# Mutating a minibinder against a bacterial DUF1642 protein

A phenylalanine projects from a strand of the target, a bacterial DUF1642 domain-containing protein, amid loops bearing both hydrophobic and charged residues. A helical minibinder of 90 residues is modelled against this site.

Target sequence: MDNLVAVNKIDSLVEEKVELLINNQKVVAFNASPQELEIGEEYKAEIDIFTNDFLEITEQKNEQIKRIEHLNNFSYMLLGELLEDNVLDVGFFITSDLLEDYEHLVGHYISFEVDRLQIYCES

Starting binder: SYSVEELYELLEALAEKLVRQYPDAEELRELRSLIREEYKKVKKSKKPSEYRNEDSVKENLRIVKKAEKDPKYSKSKVLEKIRKILELLL

A model of the two together, with the target as the first chain:
Amino acid sequence: MDNLVAVNKIDSLVEEKVELLINNQKVVAFNASPQELEIGEEYKAEIDIFTNDFLEITEQKNEQIKRIEHLNNFSYMLLGELLEDNVLDVGFFITSDLLEDYEHLVGHYISFEVDRLQIYCES
Amino acid sequence: SYSVEELYELLEALAEKLVRQYPDAEELRELRSLIREEYKKVKKSKKPSEYRNEDSVKENLRIVKKAEKDPKYSKSKVLEKIRKILELLL
């Protein structure tokens, strides 16, 4: 599921490391697509997740929170509603095949940590 | 400036991108595997900022420099960035 993203900052050593602006939120992501991004430009993009470990998903008990929390460098705590078609709504849309085994949690609010967010731009 | 942990995170992400650009290149998959293994050690280290493994960095540099000489990869910007980060880790 696409988001409208603007590129706010690009890392000077590794241009794939970008700070995005999505729904007025600053999001650090890795550009995994071959397209080069330019500061101040807007793109239609999917945001995916990456982790070296298994996802350890927790249901949000008495709360219904949609947000991301920057932990360290690229890593994030994600809090949101699991939707159909492997989409997590955290205030913007994350789409990942890593969610495919959790169909039983669709409609529930969940939380988990990821090692990084990745951006894939479509032309 | 970049911490040791940040440099390994960038290395792992760049190695993954590199393998996607050249999915049939066994030598690049090996490089990714070595980088991932070291990144896991950094994440489990009690003091990631003090983590050093010069032998691993030198082996990864050998692989990257060999790959940079191959005409198939000679224009890869991702390989160049990996080499630059490995040089910062020495």

All structures and binding effects here are computed, not measured. Each design mutates the incumbent, the best binder so far, and its mutations carry forward only if it ranks higher.

## Arginine 20 to aspartate

Binder Arg20, in helix 1, hydrogen-bonds to target Tyr120. What does reversing its charge do?

Prediction: The design ranks higher and becomes the incumbent. Asp20 has no lasting contact, but binder Tyr39 now hydrogen-bonds to target Asp115 and binder Lys40 meets target Asn52. The benefit may come from helix 2 settling differently.

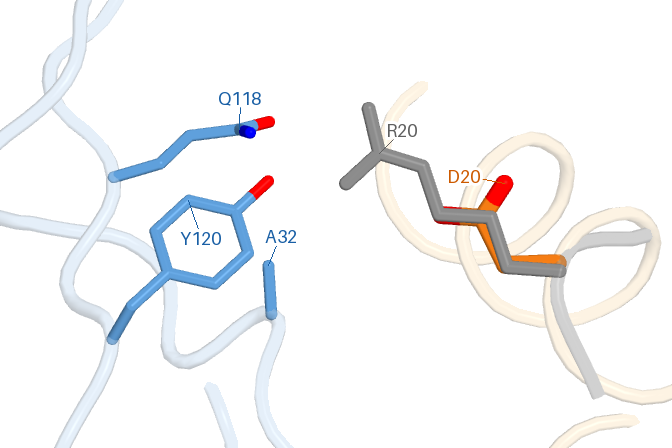
Arginine 20 (gray) to aspartate (orange), with target Ala32, Gln118 and Tyr120 in blue. Dashes in these pictures mark polar contacts in a single prediction; only those that persist from model to model count as bonds in the text.

## Lysine 81 to arginine

Binder Lys81, in helix 4, forms salt bridges with target Glu15 and Glu16. How does a bulkier cation fare?

Prediction: The predicted effect is negative. Arg81 keeps these bridges and reaches target Val14, while binder Glu5 loses a hydrogen bond. The contacts offer no clear explanation.

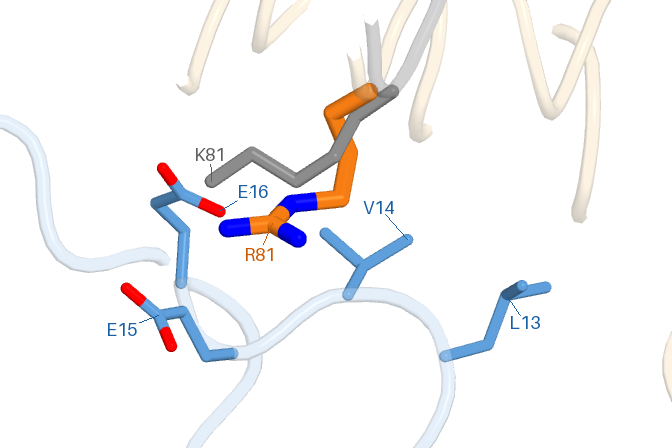
Lysine 81 to arginine, with target Leu13, Val14, Glu15 and Glu16.

## Glutamate 5 to valine

Binder Glu5, early in helix 1, hydrogen-bonds to target Asn72. What follows from a nonpolar replacement?

Prediction: Predicted affinity is about the same. Val5 only grazes target Asn73, suggesting the bond is dispensable.

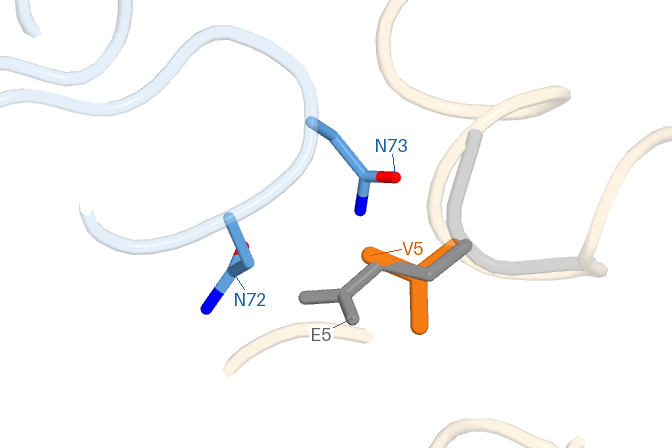
Glutamate 5 to valine, with target Asn72 and Asn73.

## Serine 3 to glutamate

Binder loop residue Ser3 brushes target Asn73. Does adding charge matter?

Prediction: The ranking hardly moves. Glu3 finds no stable partner and probably faces solvent.

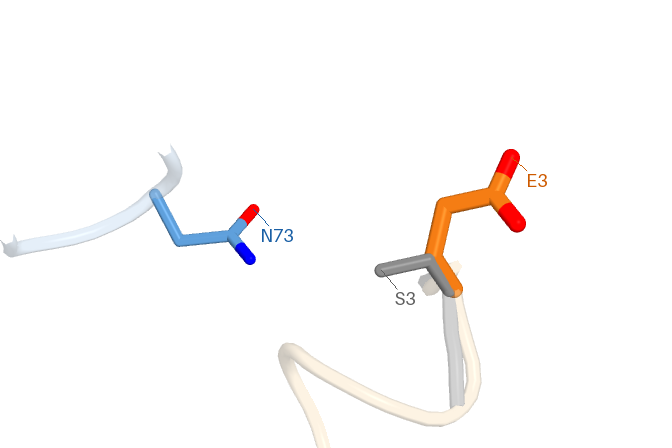
Serine 3 to glutamate, with target Asn73.

## Leucine 10 to phenylalanine, aspartate 20 to arginine, leucine 88 to isoleucine

In binder helix 1, Leu10 rests against target Val14, Lys17 and Phe74, while Asp20 is free. Binder Leu88, in helix 4, skims target Leu13. How do the mutations add up?

Prediction: The predicted effect is neutral. Phe10 adds target Leu13, Ile88 stays marginal, and Arg20 regains target Tyr120 as binder Tyr39 disengages. Opposing effects may cancel.

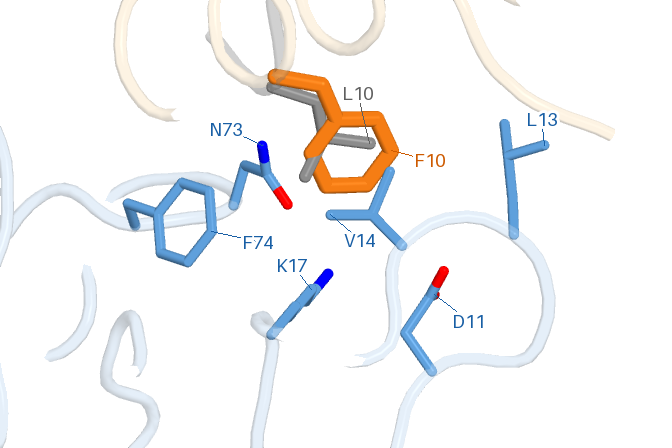
Leucine 10 to phenylalanine, with target residues including Leu13, Val14, Lys17 and Phe74.

## Glutamate 6 to proline

Binder Glu6, in helix 1, pairs with target Lys17 and touches target Asn73. What does proline do here?

Prediction: It is predicted to weaken binding. Pro6 keeps only Asn73, and binder Tyr2 and Tyr39 lose contacts too. Lacking a backbone amide hydrogen, proline may distort the helix.

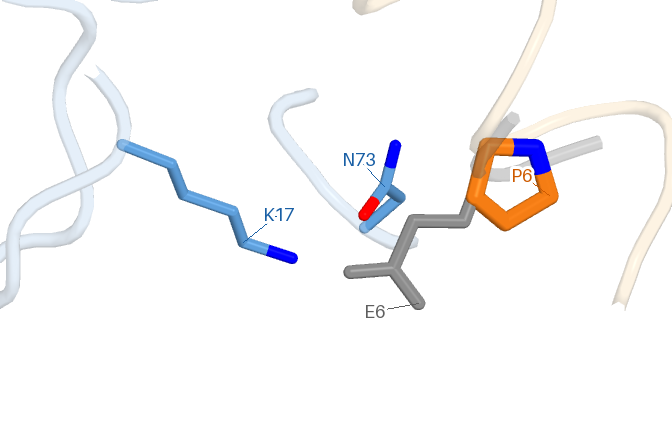
Glutamate 6 to proline, with target Lys17 and Asn73.

## Leucine 10 to phenylalanine, lysine 81 to glutamate, isoleucine 85 to valine

Binder Leu10 contacts target Val14, Lys17 and Phe74. In helix 4, Lys81 pairs with target Glu15 and Glu16, and Ile85 grazes target Leu13 and Val14. What is the net result?

Prediction: A predicted gain makes this the incumbent. Binder Phe10, Val85 and Leu88 all engage target Leu13. Glu81 hydrogen-bonds to the backbone of target Glu15, despite like charges nearby. Better burial of Leu13 may outweigh that repulsion, though no single mutation can be credited.

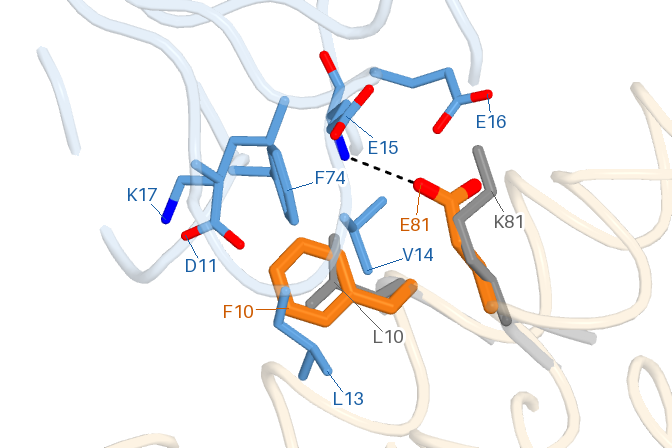
Leucine 10 to phenylalanine and lysine 81 to glutamate, with target residues including Leu13, Val14, Glu15 and Glu16.

## Glutamate 5 to isoleucine, leucine 14 to arginine, tyrosine 39 to threonine

Binder Glu5 now lacks a partner. Leu14, in helix 1, covers target Val14 and Phe30, and Tyr39, in helix 2, meets target Asn52. How does replacing them fare?

Prediction: The design ranks far lower, and the binder cannot be placed reliably. A charge forced against Val14 and Phe30 is a plausible cause, but is not tested alone.

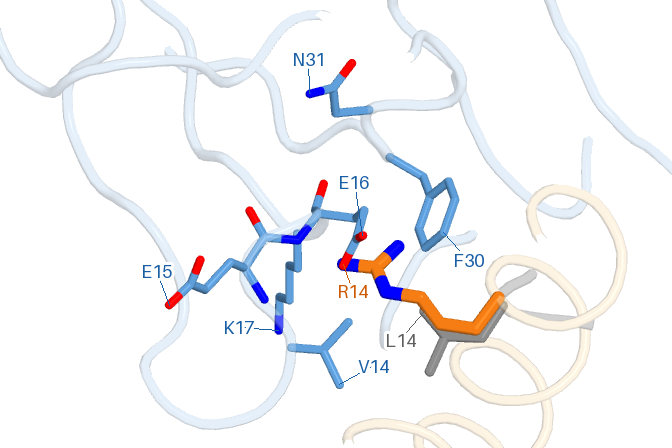
Leucine 14 to arginine, overlaid on the incumbent's pose, with target residues including Val14 and Phe30.

## Glutamate 12 to aspartate, leucine 14 to tyrosine, leucine 88 to alanine

Binder Glu12, in helix 1, lies against target Phe50 and pairs with target Arg116. Leu14 covers target Val14 and Phe30, and Leu88 meets target Leu13. What does resizing them do?

Prediction: The predicted loss is large. Asp12 keeps the salt bridge but leaves Phe50, Tyr14 adds target Glu16, and binder Ala88 and Phe10 both lose Leu13. Crowding by tyrosine and thinner hydrophobic cover may share the blame.

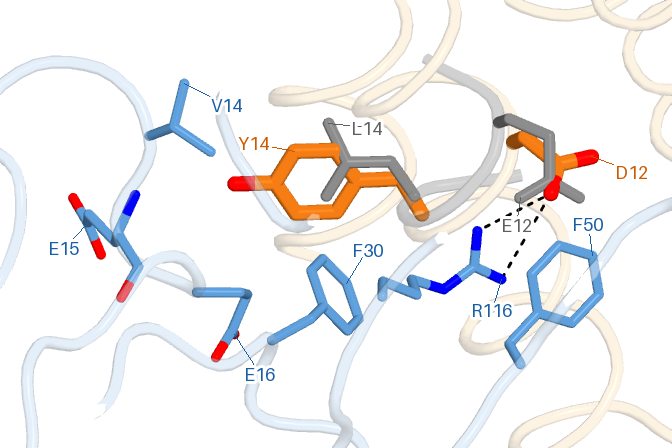
Leucine 14 to tyrosine and glutamate 12 to aspartate, with target residues including Val14, Phe30, Phe50 and Arg116.

## Glutamate 6 to aspartate

Binder Glu6 reaches target Lys17 and Asn73. Does its length matter?

Prediction: The design ranks about level. Asp6 keeps Asn73 without the salt bridge, and a new bridge from binder Lys43 to target Asp53 may compensate.

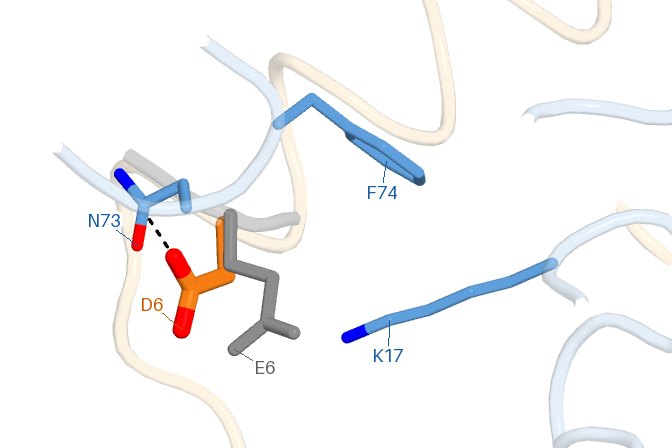
Glutamate 6 to aspartate, with target Lys17, Asn73 and Phe74.

## Glutamate 9 to lysine

Binder Glu9, in helix 1, lightly contacts target Asn73 and Phe74. What does the opposite charge bring?

Prediction: Predicted affinity is lower. Lys9 settles against Asn73, while binder Tyr39 leaves target Asn52. These small shifts do not clearly explain the result.

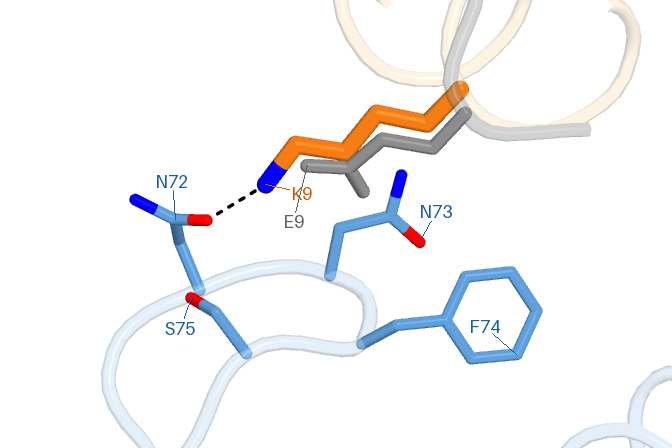
Glutamate 9 to lysine, with target Asn72, Asn73, Phe74 and Ser75.

## Tyrosine 2 to phenylalanine, phenylalanine 10 to isoleucine, tyrosine 39 to histidine

Binder loop residue Tyr2 hydrogen-bonds to target Asp11 and touches target Leu13. Phe10 spans target Leu13, Val14, Lys17 and Phe74, and Tyr39 meets target Asn52. Where does this design rank?

Prediction: It ranks lower. Phe2 cannot make the hydrogen bond, Ile10 shifts toward target Phe30, and His39 scarcely reaches Asn52. Neither Phe2 nor Ile10 touches Leu13, which may contribute.

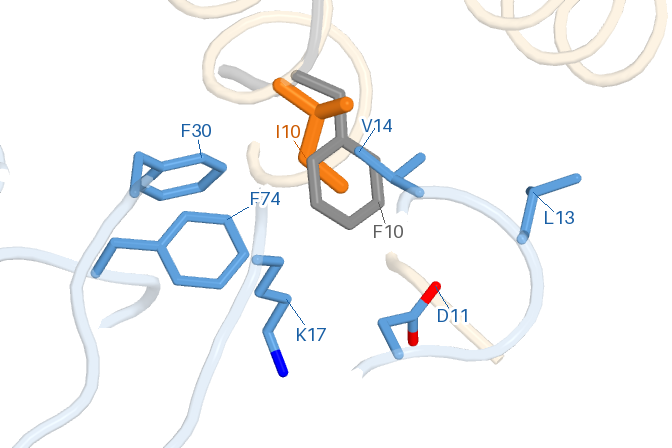
Phenylalanine 10 to isoleucine, with target residues including Leu13, Val14, Phe30 and Phe74.

## Glutamate 9 to threonine

Binder Glu9 skims target Asn73 and Phe74. What about a small, uncharged residue?

Prediction: Modelled binding is essentially unchanged. Thr9 leans on Phe74, and the acid appears unnecessary.

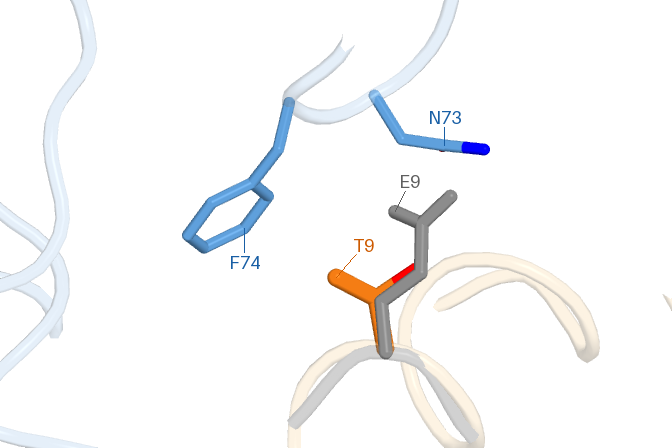
Glutamate 9 to threonine, with target Asn73 and Phe74.

## Tyrosine 2 to lysine, phenylalanine 10 to lysine, lysine 40 to isoleucine

Binder Tyr2 and Phe10 together cover target Asp11, Leu13, Val14, Lys17 and Phe74. Lys40, in helix 2, is now unengaged. What happens when all three change?

Prediction: Predicted affinity is far lower, with no trustworthy docking arrangement. Lysines probably suit this largely hydrophobic patch poorly, though the mutations are not separated.

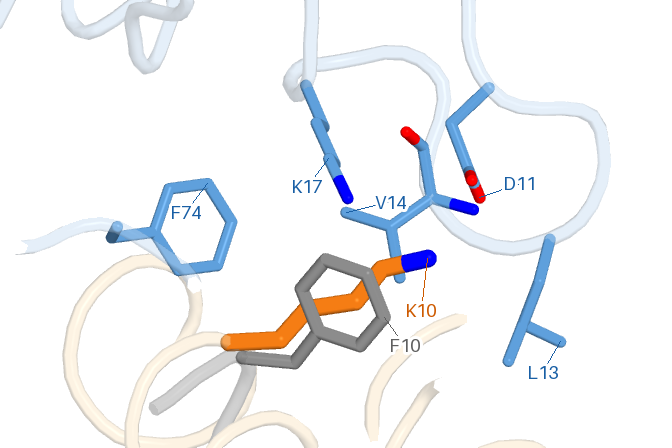
Phenylalanine 10 to lysine, overlaid on the incumbent's pose, with target residues including Leu13, Val14, Lys17 and Phe74.

## Alanine 13 to tyrosine

Binder Ala13, in helix 1, sits against target Phe30 and Arg116. How does a large ring fare?

Prediction: The result is a predicted loss. Tyr13 adds target Glu16 and Gln118 and hydrogen-bonds to the backbone of target Asn31 and Ala32. However, binder Leu14 and Lys17 lose Phe30, so the ring seems to displace its neighbours.

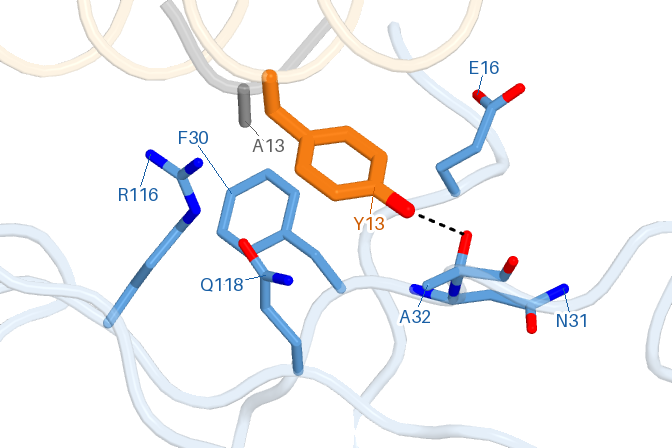
Alanine 13 to tyrosine, with target residues including Phe30, Asn31, Ala32 and Arg116.

## Glutamate 16 to leucine

Binder Glu16, in helix 1, just reaches target Phe50 and Arg116. Does a hydrophobic side chain change things?

Prediction: The ranking holds roughly steady. Leu16 rests on Phe50, perhaps too peripherally to matter.

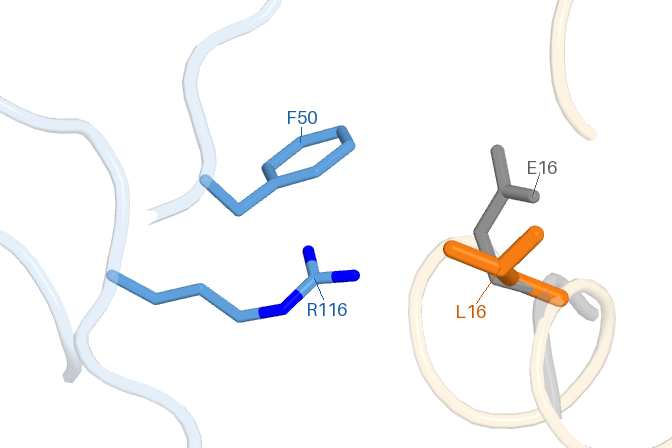
Glutamate 16 to leucine, with target Phe50 and Arg116.

## Glutamate 6 to glutamine

Binder Glu6 contacts target Lys17 and Asn73. What does neutralizing it do?

Prediction: Little change is predicted. Gln6 keeps only Asn73, and binder Lys43 pairs with target Asp53. As with aspartate, the original salt bridge looks replaceable.

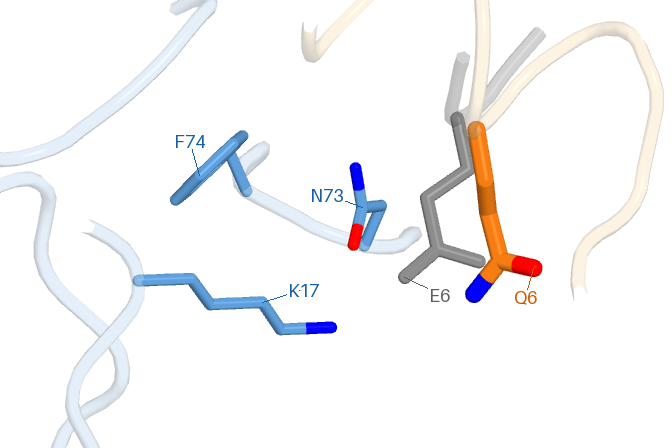
Glutamate 6 to glutamine, with target Lys17, Asn73 and Phe74.

## Glutamate 5 to aspartate

Binder Glu5 has no persistent target contact. Does shortening it register?

Prediction: Predicted affinity stays similar. Asp5 merely brushes target Asn72, consistent with a position on the rim.

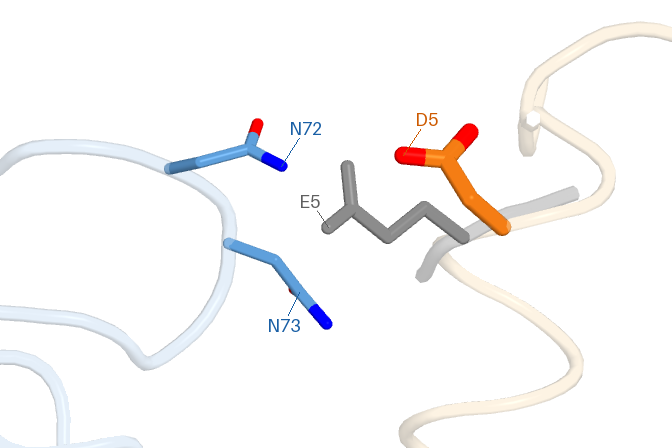
Glutamate 5 to aspartate, with target Asn72 and Asn73.

## What the target wants from a binder

The best design ranks above the start and has a confidently predicted interface. It carries arginine 20 to aspartate, leucine 10 to phenylalanine, lysine 81 to glutamate and isoleucine 85 to valine.

Final binder: SYSVEELYEFLEALAEKLVDQYPDAEELRELRSLIREEYKKVKKSKKPSEYRNEDSVKENLRIVKKAEKDPKYSKSKVLEEIRKVLELLL

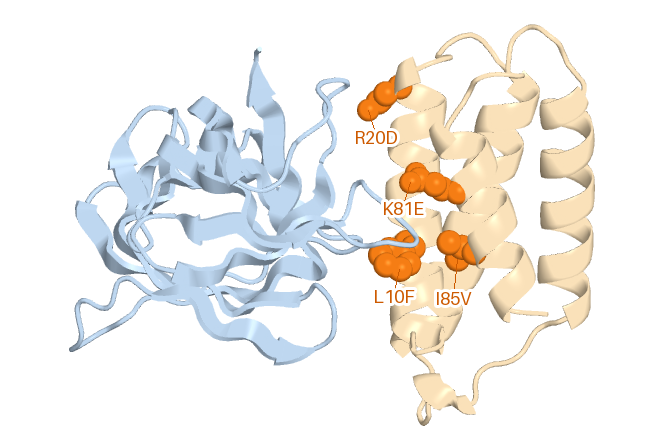
The final complex, with the target pale blue, the binder pale orange and mutated side chains as orange spheres.

The predictions favor hydrophobic cover over target Leu13, Val14, Phe30 and Phe74. The binder supplies it with aromatic Tyr2 and Phe10, small Ala13, and aliphatic Leu14, Val85 and Leu88. Around this core, binder Glu12, Lys17, Lys43 and Lys77 pair with target Arg116, Glu16, Asp115 and Glu15 respectively, though none is tested alone. Aspartate is preferred to arginine at binder position 20, while positions 3, 5 and 16 tolerate the single mutations tried.

On the binder, the predictions disfavor proline at 6, lysine at 9, tyrosine at 13 and arginine at 81. The largest predicted losses come from combinations that put charge at 10 or 14, or that enlarge 14 while trimming 12 and 88.